The surface this binder comes to cover is made mostly of helices, with a few loop residues, and mixes hydrophobic side chains with polar and charged ones. It belongs to an SCP2 domain-containing protein from Adineta ricciae, and the binder is a nanobody. All structures and binding outcomes here come from computation, not measurement.

Target sequence: MPQEDLKAQVAFAEINKRAQAQPTLVKKVGAVIVFDITKGGNVQQSWTVDGKQGTIYEGKPKEGATAQVTITVDDDDFIQLATGQANAPALFAKGKLKVKGNVMLAQKLSTLFKEQSKL

Starting nanobody: QVQLQESGGGLVQAGGSLRLSCAVSGISNVHAVEYWYRQAPGKQRELVAIIANADFKLYADSAKGRFTISRDNTKNTVYLQMDNLKPEDTAVYYCNARRGDRHYWGQGTQVTVSS

Co-folded model of the target and the binder:
């Protein structure tokens, strides 16, 4: 079967570029959120959205930061979520998005994704 | 039965342009996301561009500023306009359409960029 790069990698690169142009975008999230991106149920790569420091980067939280929410989602479902083609409650209800930690803080994702979809 | 057919590939000199098309048939206009990928000999297939809805587009770094993805919903066709082509753009280009949990792939179209 053909090997594919993660689509989430392209999406996070774009979100990060927008965050650098608008430094408060990530800080509006206000929480440290980890995305574990899967293919076939296996985590392929993690991204950290550090809403306290205002940074986004590949991997788990840097020393001194602790994930308040960890979201596990398939690469394709992440693209649909990030592009507004799906919503987090619906994916969660279908078992396609798993949330560990403070579920109420996960609602802050809409801030990040709404700015991404404004183009 | 769903079919994706790429076209528009060929041989082009460096600096030139090509427009790829991906005609989607056998399904209604219900898909939310389409992708272009490419695969050069001996390399892994890599994502080039994503289009979701009419206004949302993402590009890999290798494609930014040179490639433009678009969609004509009346023709159920996705396009990739490739400008300022370089020899390293030589690859088989594939389109992919997602419907629900299913992905559909075309057979690919060869793009060859000579120096």
């Amino acid at each position: 079967m053909p090997q594919e790069d993660l689509k989430a990698q392209v999406a996070f690169a774009e979100i990060n570029k927008r965050a650098q142009a608008q430094p408060t975008l990530v800080k509006k999230v206000g929480a440290v959120i980890v995305f574990d991106i899967t293919k076939g149920g296996n985590v392929q790569q993690s991204w950290t959205v550090d809403g306290k420091q205002g940074t986004i980067y590949e991997g788990k939280p840097k020393e001194g930061a602790t994930a308040q929410v960890t979201i596990t989602v398939d690469d394709d479902d992440f693209i649909q979520l990030a592009t507004g083609q799906a919503n987090a409650p619906a994916l969660f209800a279908k078992g396609k998005l798993k949330v560990k930690g403070n579920v109420m803080l996960a609602q802050k994702l809409s801030t990040l994704f709404k700015e991404q979809s404004k183009l | 039965q769903v079919q994706l057919q790429e076209s528009g590939g060929g041989l082009v000199q460096a600096g030139g342009s090509l427009r790829l098309s991906c005609a989607v048939s056998g399904i209604s206009n219900v898909h939310a996301v389409e992708y272009w990928y490419r695969q050069a000999p001996g390399k892994q297939r890599e994502l080039v561009a994503i289009i979701a809805n009419a206004d949302f587009k993402l590009y890999a770094d290798s494609a930014k500023g040179r490639f433009t993805i678009s969609r004509d919903n009346t023709k159920n066709t996705v396009y990739l306009q490739m400008d300022n082509l370089k020899p390293e753009d030589t690859a088989v280009y594939y389109c992919n359409a997602r419907r629900g949990d299913r992905h559909y792939w075309g057979q690919g179209t060869q793009v060859t960029v000579s120096s």

Numbering runs sequentially along each chain, without an antibody scheme. Residues belong to the binder unless marked as the target's. Each variant adds one mutation to the template, the best design so far. The first template is the starting nanobody, which has no reliable pose on the target.

## Variant 1: Y35W

Problem: Up, down or flat: how does Y35W affect predicted binding?

Solution: Down. Tryptophan enlarges this CDR1 ring and removes its hydroxyl. Neither version docks reliably, so contacts cannot explain the loss.

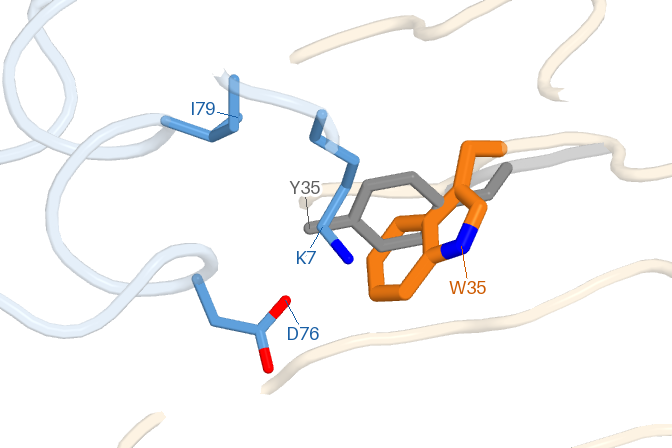
Y35W, with the old side chain gray, the new one orange, and target Lys7, Asp76 and Ile79 blue. The close-ups each come from a single predicted structure, whose polar contacts are dashed; the discussion ignores those that don't recur across predictions.

## Variant 2: N53H

Problem: True or false: N53H strengthens modelled binding.

Solution: False; it is predicted to weaken. A small CDR2 amide becomes a bulkier ring, and the binder's placement remains uncertain. Asn53 stays.

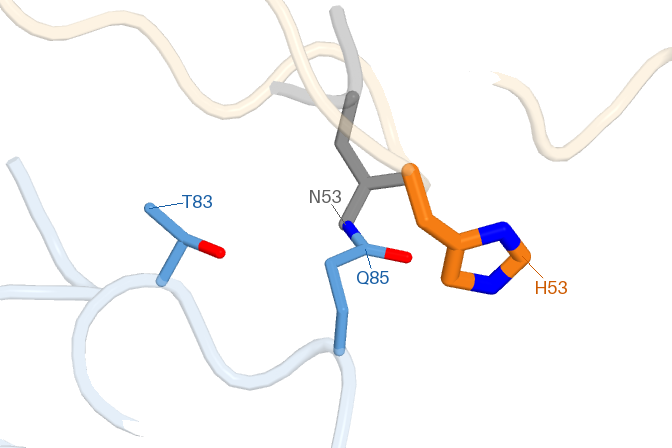
N53H with target Thr83 and Gln85.

## Variant 3: N53D

Problem: Does N53D weaken the computed interaction?

Solution: Yes, the prediction worsens. Aspartate keeps asparagine's shape but adds negative charge. Without a dependable pose, the cause is unclear, and the template stands.

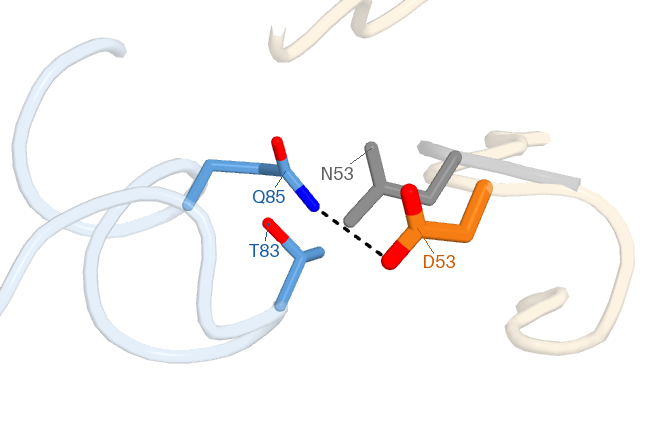
N53D with target Thr83 and Gln85.

## Variant 4: R98Q

Problem: Is R98Q expected to make the nanobody bind better?

Solution: Yes, predicted binding rises sharply. A well-defined pose appears, in which Gln98 of CDR3 rests against target Asp76 and hydrogen-bonds to its backbone. The neutral amide probably fits where the longer, charged arginine cannot. This variant becomes the template.

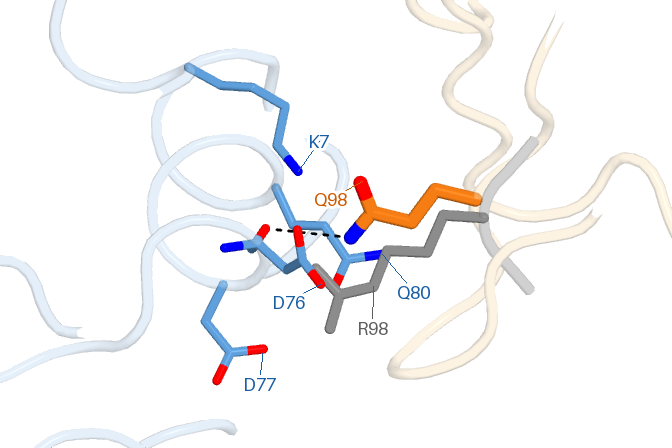
R98Q with target Lys7, Asp76, Asp77 and Gln80.

## Variant 5: A52Y

Problem: Does A52Y weaken or strengthen the predicted grip?

Solution: It weakens it greatly in the model. Ala52 in CDR2 nestles against target Thr83 and Gln85, whereas tyrosine leaves no trustworthy pose. There is probably too little room for a ring, and alanine stays.

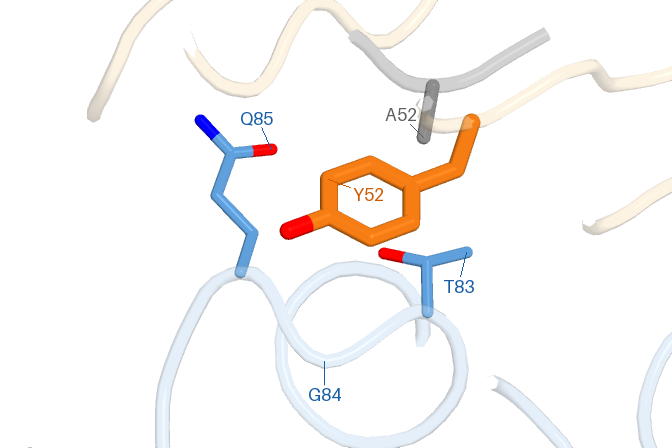
A52Y with target Thr83, Gly84 and Gln85.

## Variant 6: Q98N

Problem: Does Q98N send computed binding up, send it down or leave it flat?

Solution: The prediction goes far down. Gln98 bonds to the backbone of target Asp76, but with asparagine the binder no longer docks convincingly. An amide one carbon shorter may fail to reach. Gln98 stays.

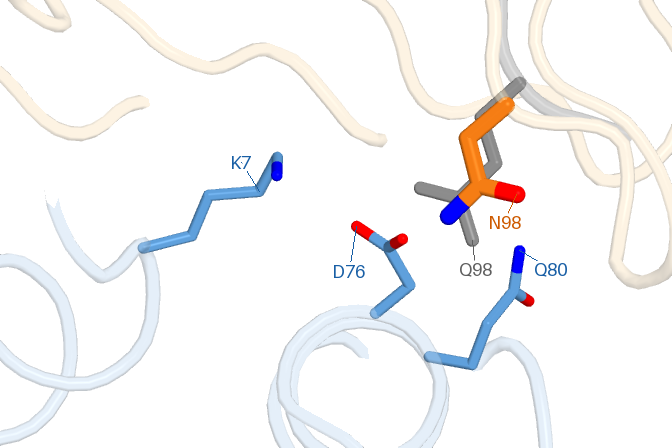
Q98N with target Lys7, Asp76 and Gln80.

## Variant 7: A32H

Problem: True or false: A32H strengthens predicted binding.

Solution: False; modelled binding weakens. Either residue at this CDR1 position only grazes target Gln85. Elsewhere, Leu58 gains contact with target Val10, while His31 loses its hydrogen bond to target Gln85 and Ala52 its packing there. The added bulk may shift neighbouring residues. Ala32 stays.

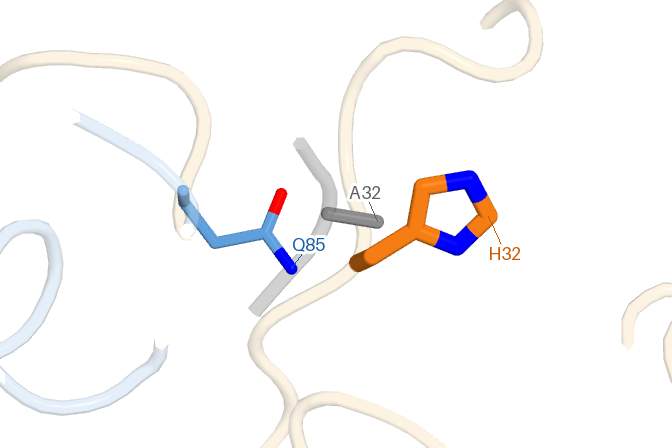
A32H with target Gln85.

## Variant 8: L58F

Problem: Does L58F weaken the modelled interaction?

Solution: No, it is predicted to tighten. Leu58 in CDR2 touches target Ala11 and Glu14; phenylalanine also reaches target Ile15, Arg18, Thr83 and Gln116. The backbones of Lys57 and Tyr59 gain hydrogen bonds to target Arg18 and Glu14, respectively, and Ile50 meets target Ile79. The broad ring seems to seat CDR2 against the helices. L58F joins the template.

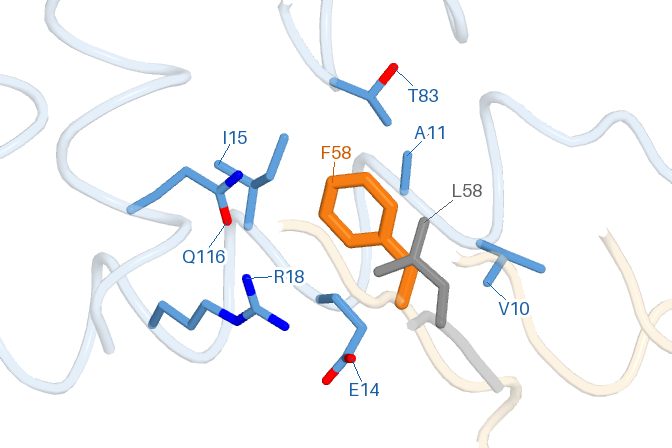
L58F with target Ala11, Glu14, Ile15, Arg18, Thr83 and Gln116.

## Variant 9: H31A

Problem: Does H31A make for better predicted binding?

Solution: No, it is computed to stay about the same. His31 in CDR1 hydrogen-bonds to the backbone of target Gln85, while alanine merely brushes target Gln80 and Gln85. That bond apparently adds little. The template keeps His31.

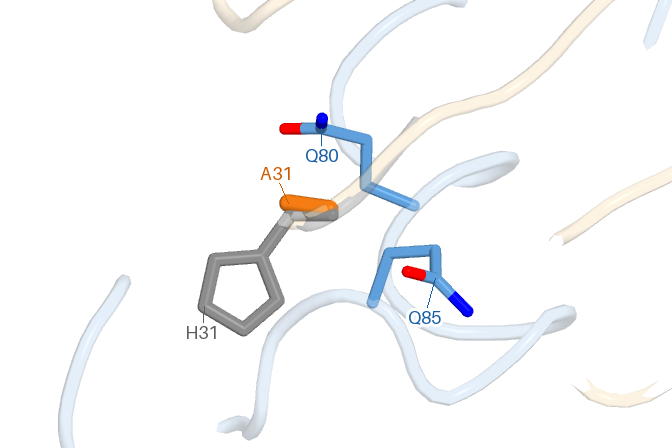
H31A with target Gln80 and Gln85.

## Variant 10: H31L

Problem: Does H31L loosen or tighten the computed grip?

Solution: It is predicted to loosen it. Leucine lies against target Gln85 but cannot make histidine's hydrogen bond. Since alanine gives up that bond harmlessly, the likelier problem is a branched, greasy side chain at a polar spot. His31 stays.

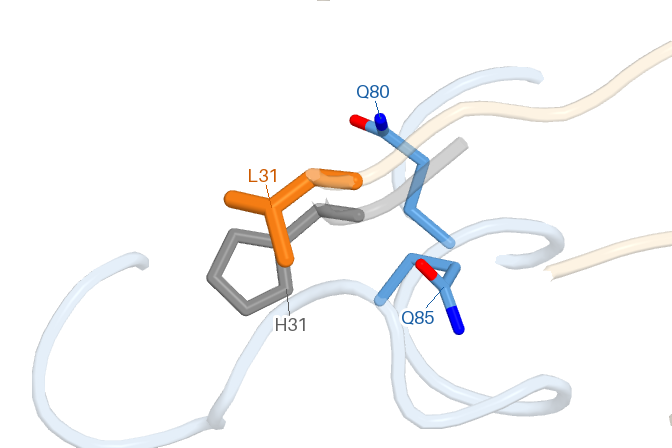
H31L with target Gln80 and Gln85.

## Variant 11: Y35R

Problem: Up, down or flat: where does Y35R take modelled binding?

Solution: Down. In the template, Tyr35 lies against target Lys7 and Ile79. The variant adopts a different pose, with arginine just skimming target Phe92. A positive charge may be unwelcome beside a lysine and a hydrophobic residue. Tyr35 stays.

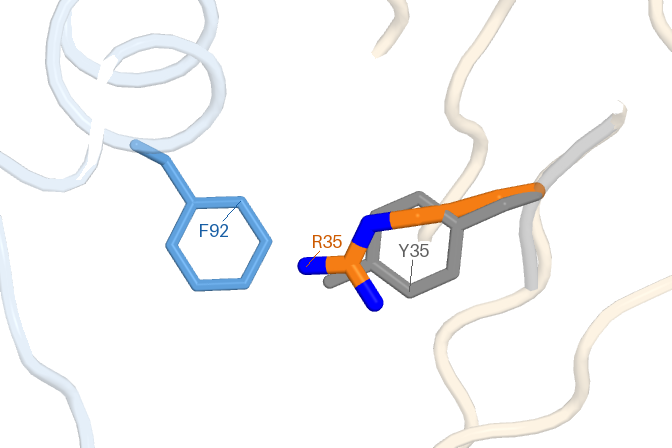
Y35R with target Phe92, the old binder laid onto the new pose.

## Variant 12: F56I

Problem: True or false: F56I strengthens computed binding.

Solution: True, the prediction improves. Both side chains at this CDR2 position contact target Thr83 and Ser117, so direct contacts do not explain the gain. However, Lys64 no longer sits close to target Arg18, which may ease repulsion between positive charges. F56I joins the template.

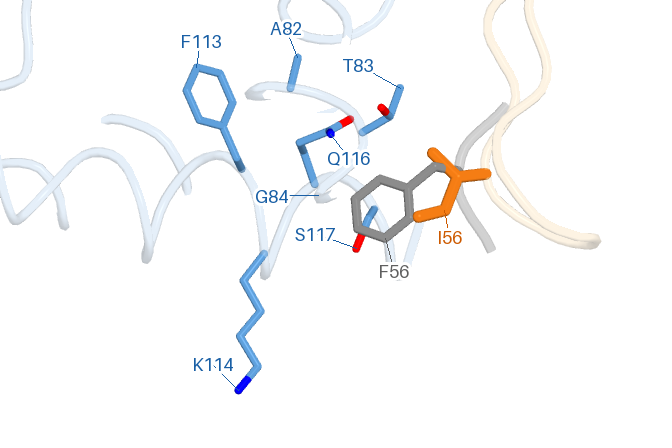
F56I with target residues including Thr83, Gln116 and Ser117.

## Variant 13: V33I

Problem: Does V33I weaken the predicted interaction?

Solution: No, it is essentially unaffected in the model. Val33 in CDR1 touches target Gln85, and isoleucine adds target Ile79 and Gln80. New hydrogen bonds link His31 to target Gln85 and the Gly100 backbone to target Gln80, while Phe58 replaces Tyr35 against target Ile79. Extra contacts need not improve a design, and Val33 stays.

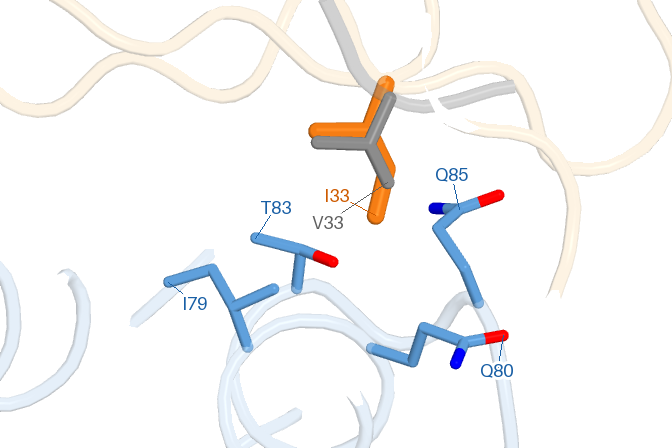
V33I with target Ile79, Gln80, Thr83 and Gln85.

## Variant 14: Y59W

Problem: Is the nanobody expected to bind better with Y59W?

Solution: No, it is predicted to bind far worse. The Tyr59 backbone in CDR2 hydrogen-bonds to target Glu14. Tryptophan loses that bond and makes only glancing contact with target Val10, Glu14 and Arg18. The larger ring may displace its own backbone. Tyr59 stays.

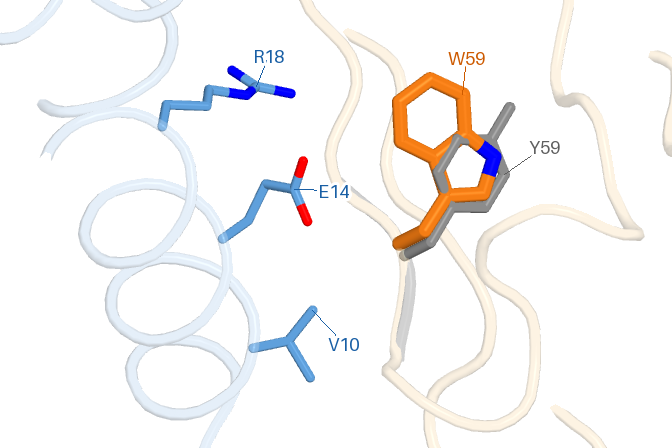
Y59W with target Val10, Glu14 and Arg18.

## Variant 15: I50Y

Problem: Does I50Y weaken or strengthen the modelled grip?

Solution: The predicted grip weakens severely. Tyrosine keeps this CDR2 position's contact with target Ile79 and adds target Val10. Yet Val33, Tyr35 and Phe58 lose their packing against target Gln85, Ile79 and Ile15, respectively. The ring probably wedges the surfaces apart. Ile50 stays.

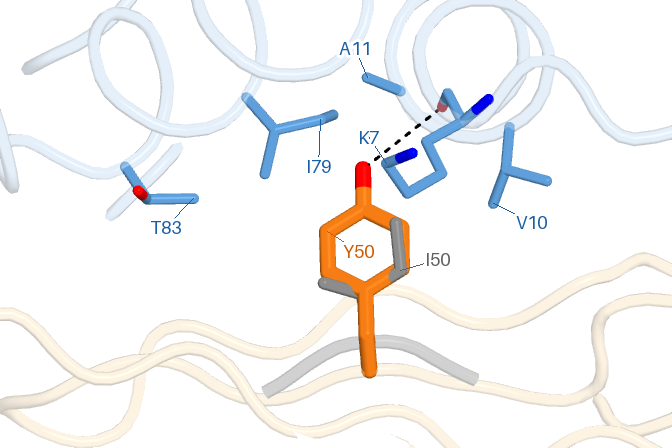
I50Y with target Lys7, Val10, Ala11, Ile79 and Thr83.

## Variant 16: H103K

Problem: With H103K, is predicted binding up, down or flat?

Solution: Flat. Both residues at this CDR3 position lean on target Asp76, histidine with a hydrogen bond and lysine with a salt bridge. Lysine also approaches target Lys7, so repulsion may cancel the attraction. His103 stays.

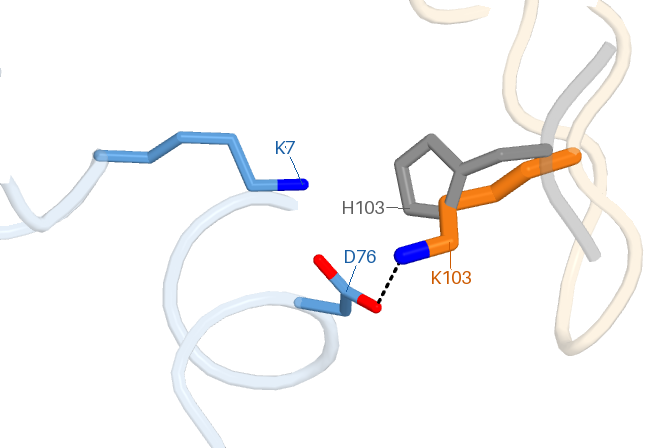
H103K with target Lys7 and Asp76.

## Variant 17: Q98H

Problem: True or false: Q98H strengthens modelled binding.

Solution: False; predicted binding falls steeply. Histidine still touches target Asp76 but misses the hydrogen bond to its backbone. His31 also loses its bond to target Gln85, and Val33 its packing there. Like arginine and asparagine, histidine seems unable to match glutamine's reach and geometry. Gln98 stays.

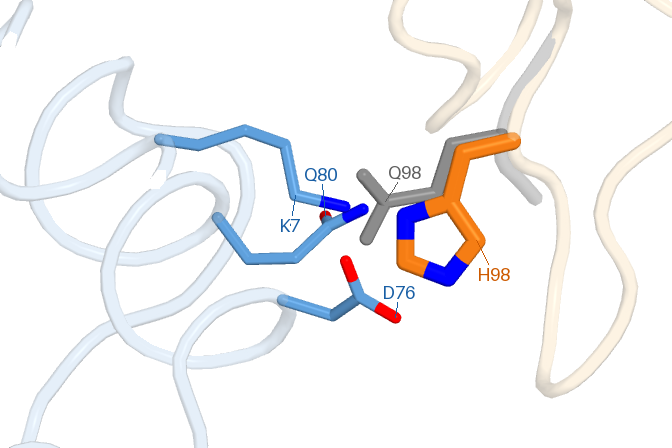
Q98H with target Lys7, Asp76 and Gln80.

## Variant 18: F58L

Problem: Does F58L weaken the computed interaction, now that Ile56 is present?

Solution: Yes, predicted binding weakens. Leucine retains only target Ala11 and Glu14 from the ring's wider footprint. The backbone bonds from Lys57 and Tyr59 disappear, and Tyr35 parts from target Ile79. This reversal supports the idea that the ring seats its neighbours. Phe58 stays.

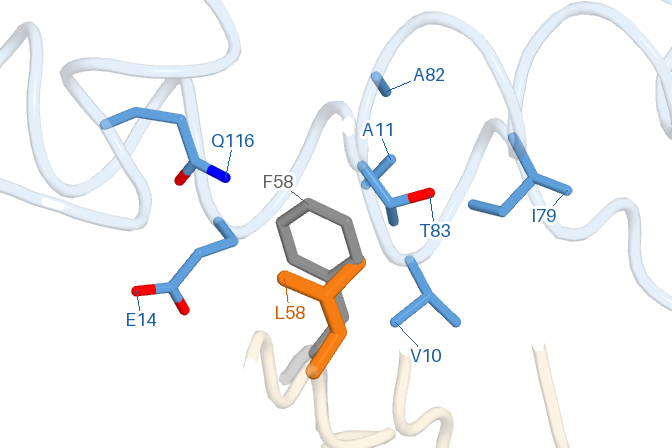
F58L with target Val10, Ala11, Glu14, Ile79, Thr83 and Gln116.

## The resulting design

The best design is variant 12, carrying R98Q, L58F and F56I. It has a confidently modelled interface and is predicted to bind far better than the start.

Final sequence: QVQLQESGGGLVQAGGSLRLSCAVSGISNVHAVEYWYRQAPGKQRELVAIIANADIKFYADSAKGRFTISRDNTKNTVYLQMDNLKPEDTAVYYCNAQRGDRHYWGQGTQVTVSS

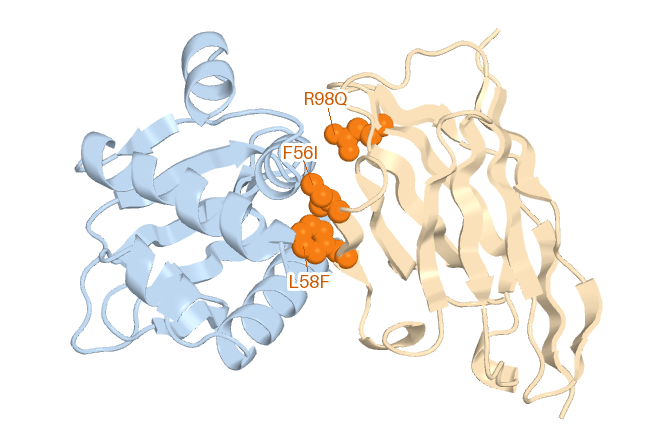
The final complex, with the target pale blue, the binder pale orange and the side chains changed by R98Q, L58F and F56I as orange spheres.

## What this target wants

The predictions favor glutamine at binder position 98, bonding to the backbone of target Asp76, and phenylalanine at 58, spreading across the helices. With that ring present, the Lys57 and Tyr59 backbones bond to target Arg18 and Glu14.

Around these anchors, they favor a small alanine at 52, isoleucine over the aromatics tried at 50 and 56, and tyrosine at 35 and 59. The framework makes contacts too, though no variant tests them: Leu47 rests against target Lys7 and Val10, and Asp61 and Lys64 form salt bridges with target Lys17 and Glu14, respectively. Alanine at 31, isoleucine at 33 and lysine at 103 are tolerated without predicted gain.

The predictions argue most strongly against larger rings at 50, 52 and 59, and against arginine, asparagine or histidine at 98. They also disfavor leucine at 31 or 58, histidine at 32 and arginine at 35. Tryptophan at 35 and histidine or aspartate at 53 fare worse too, though they are tried only on a template without a reliable pose.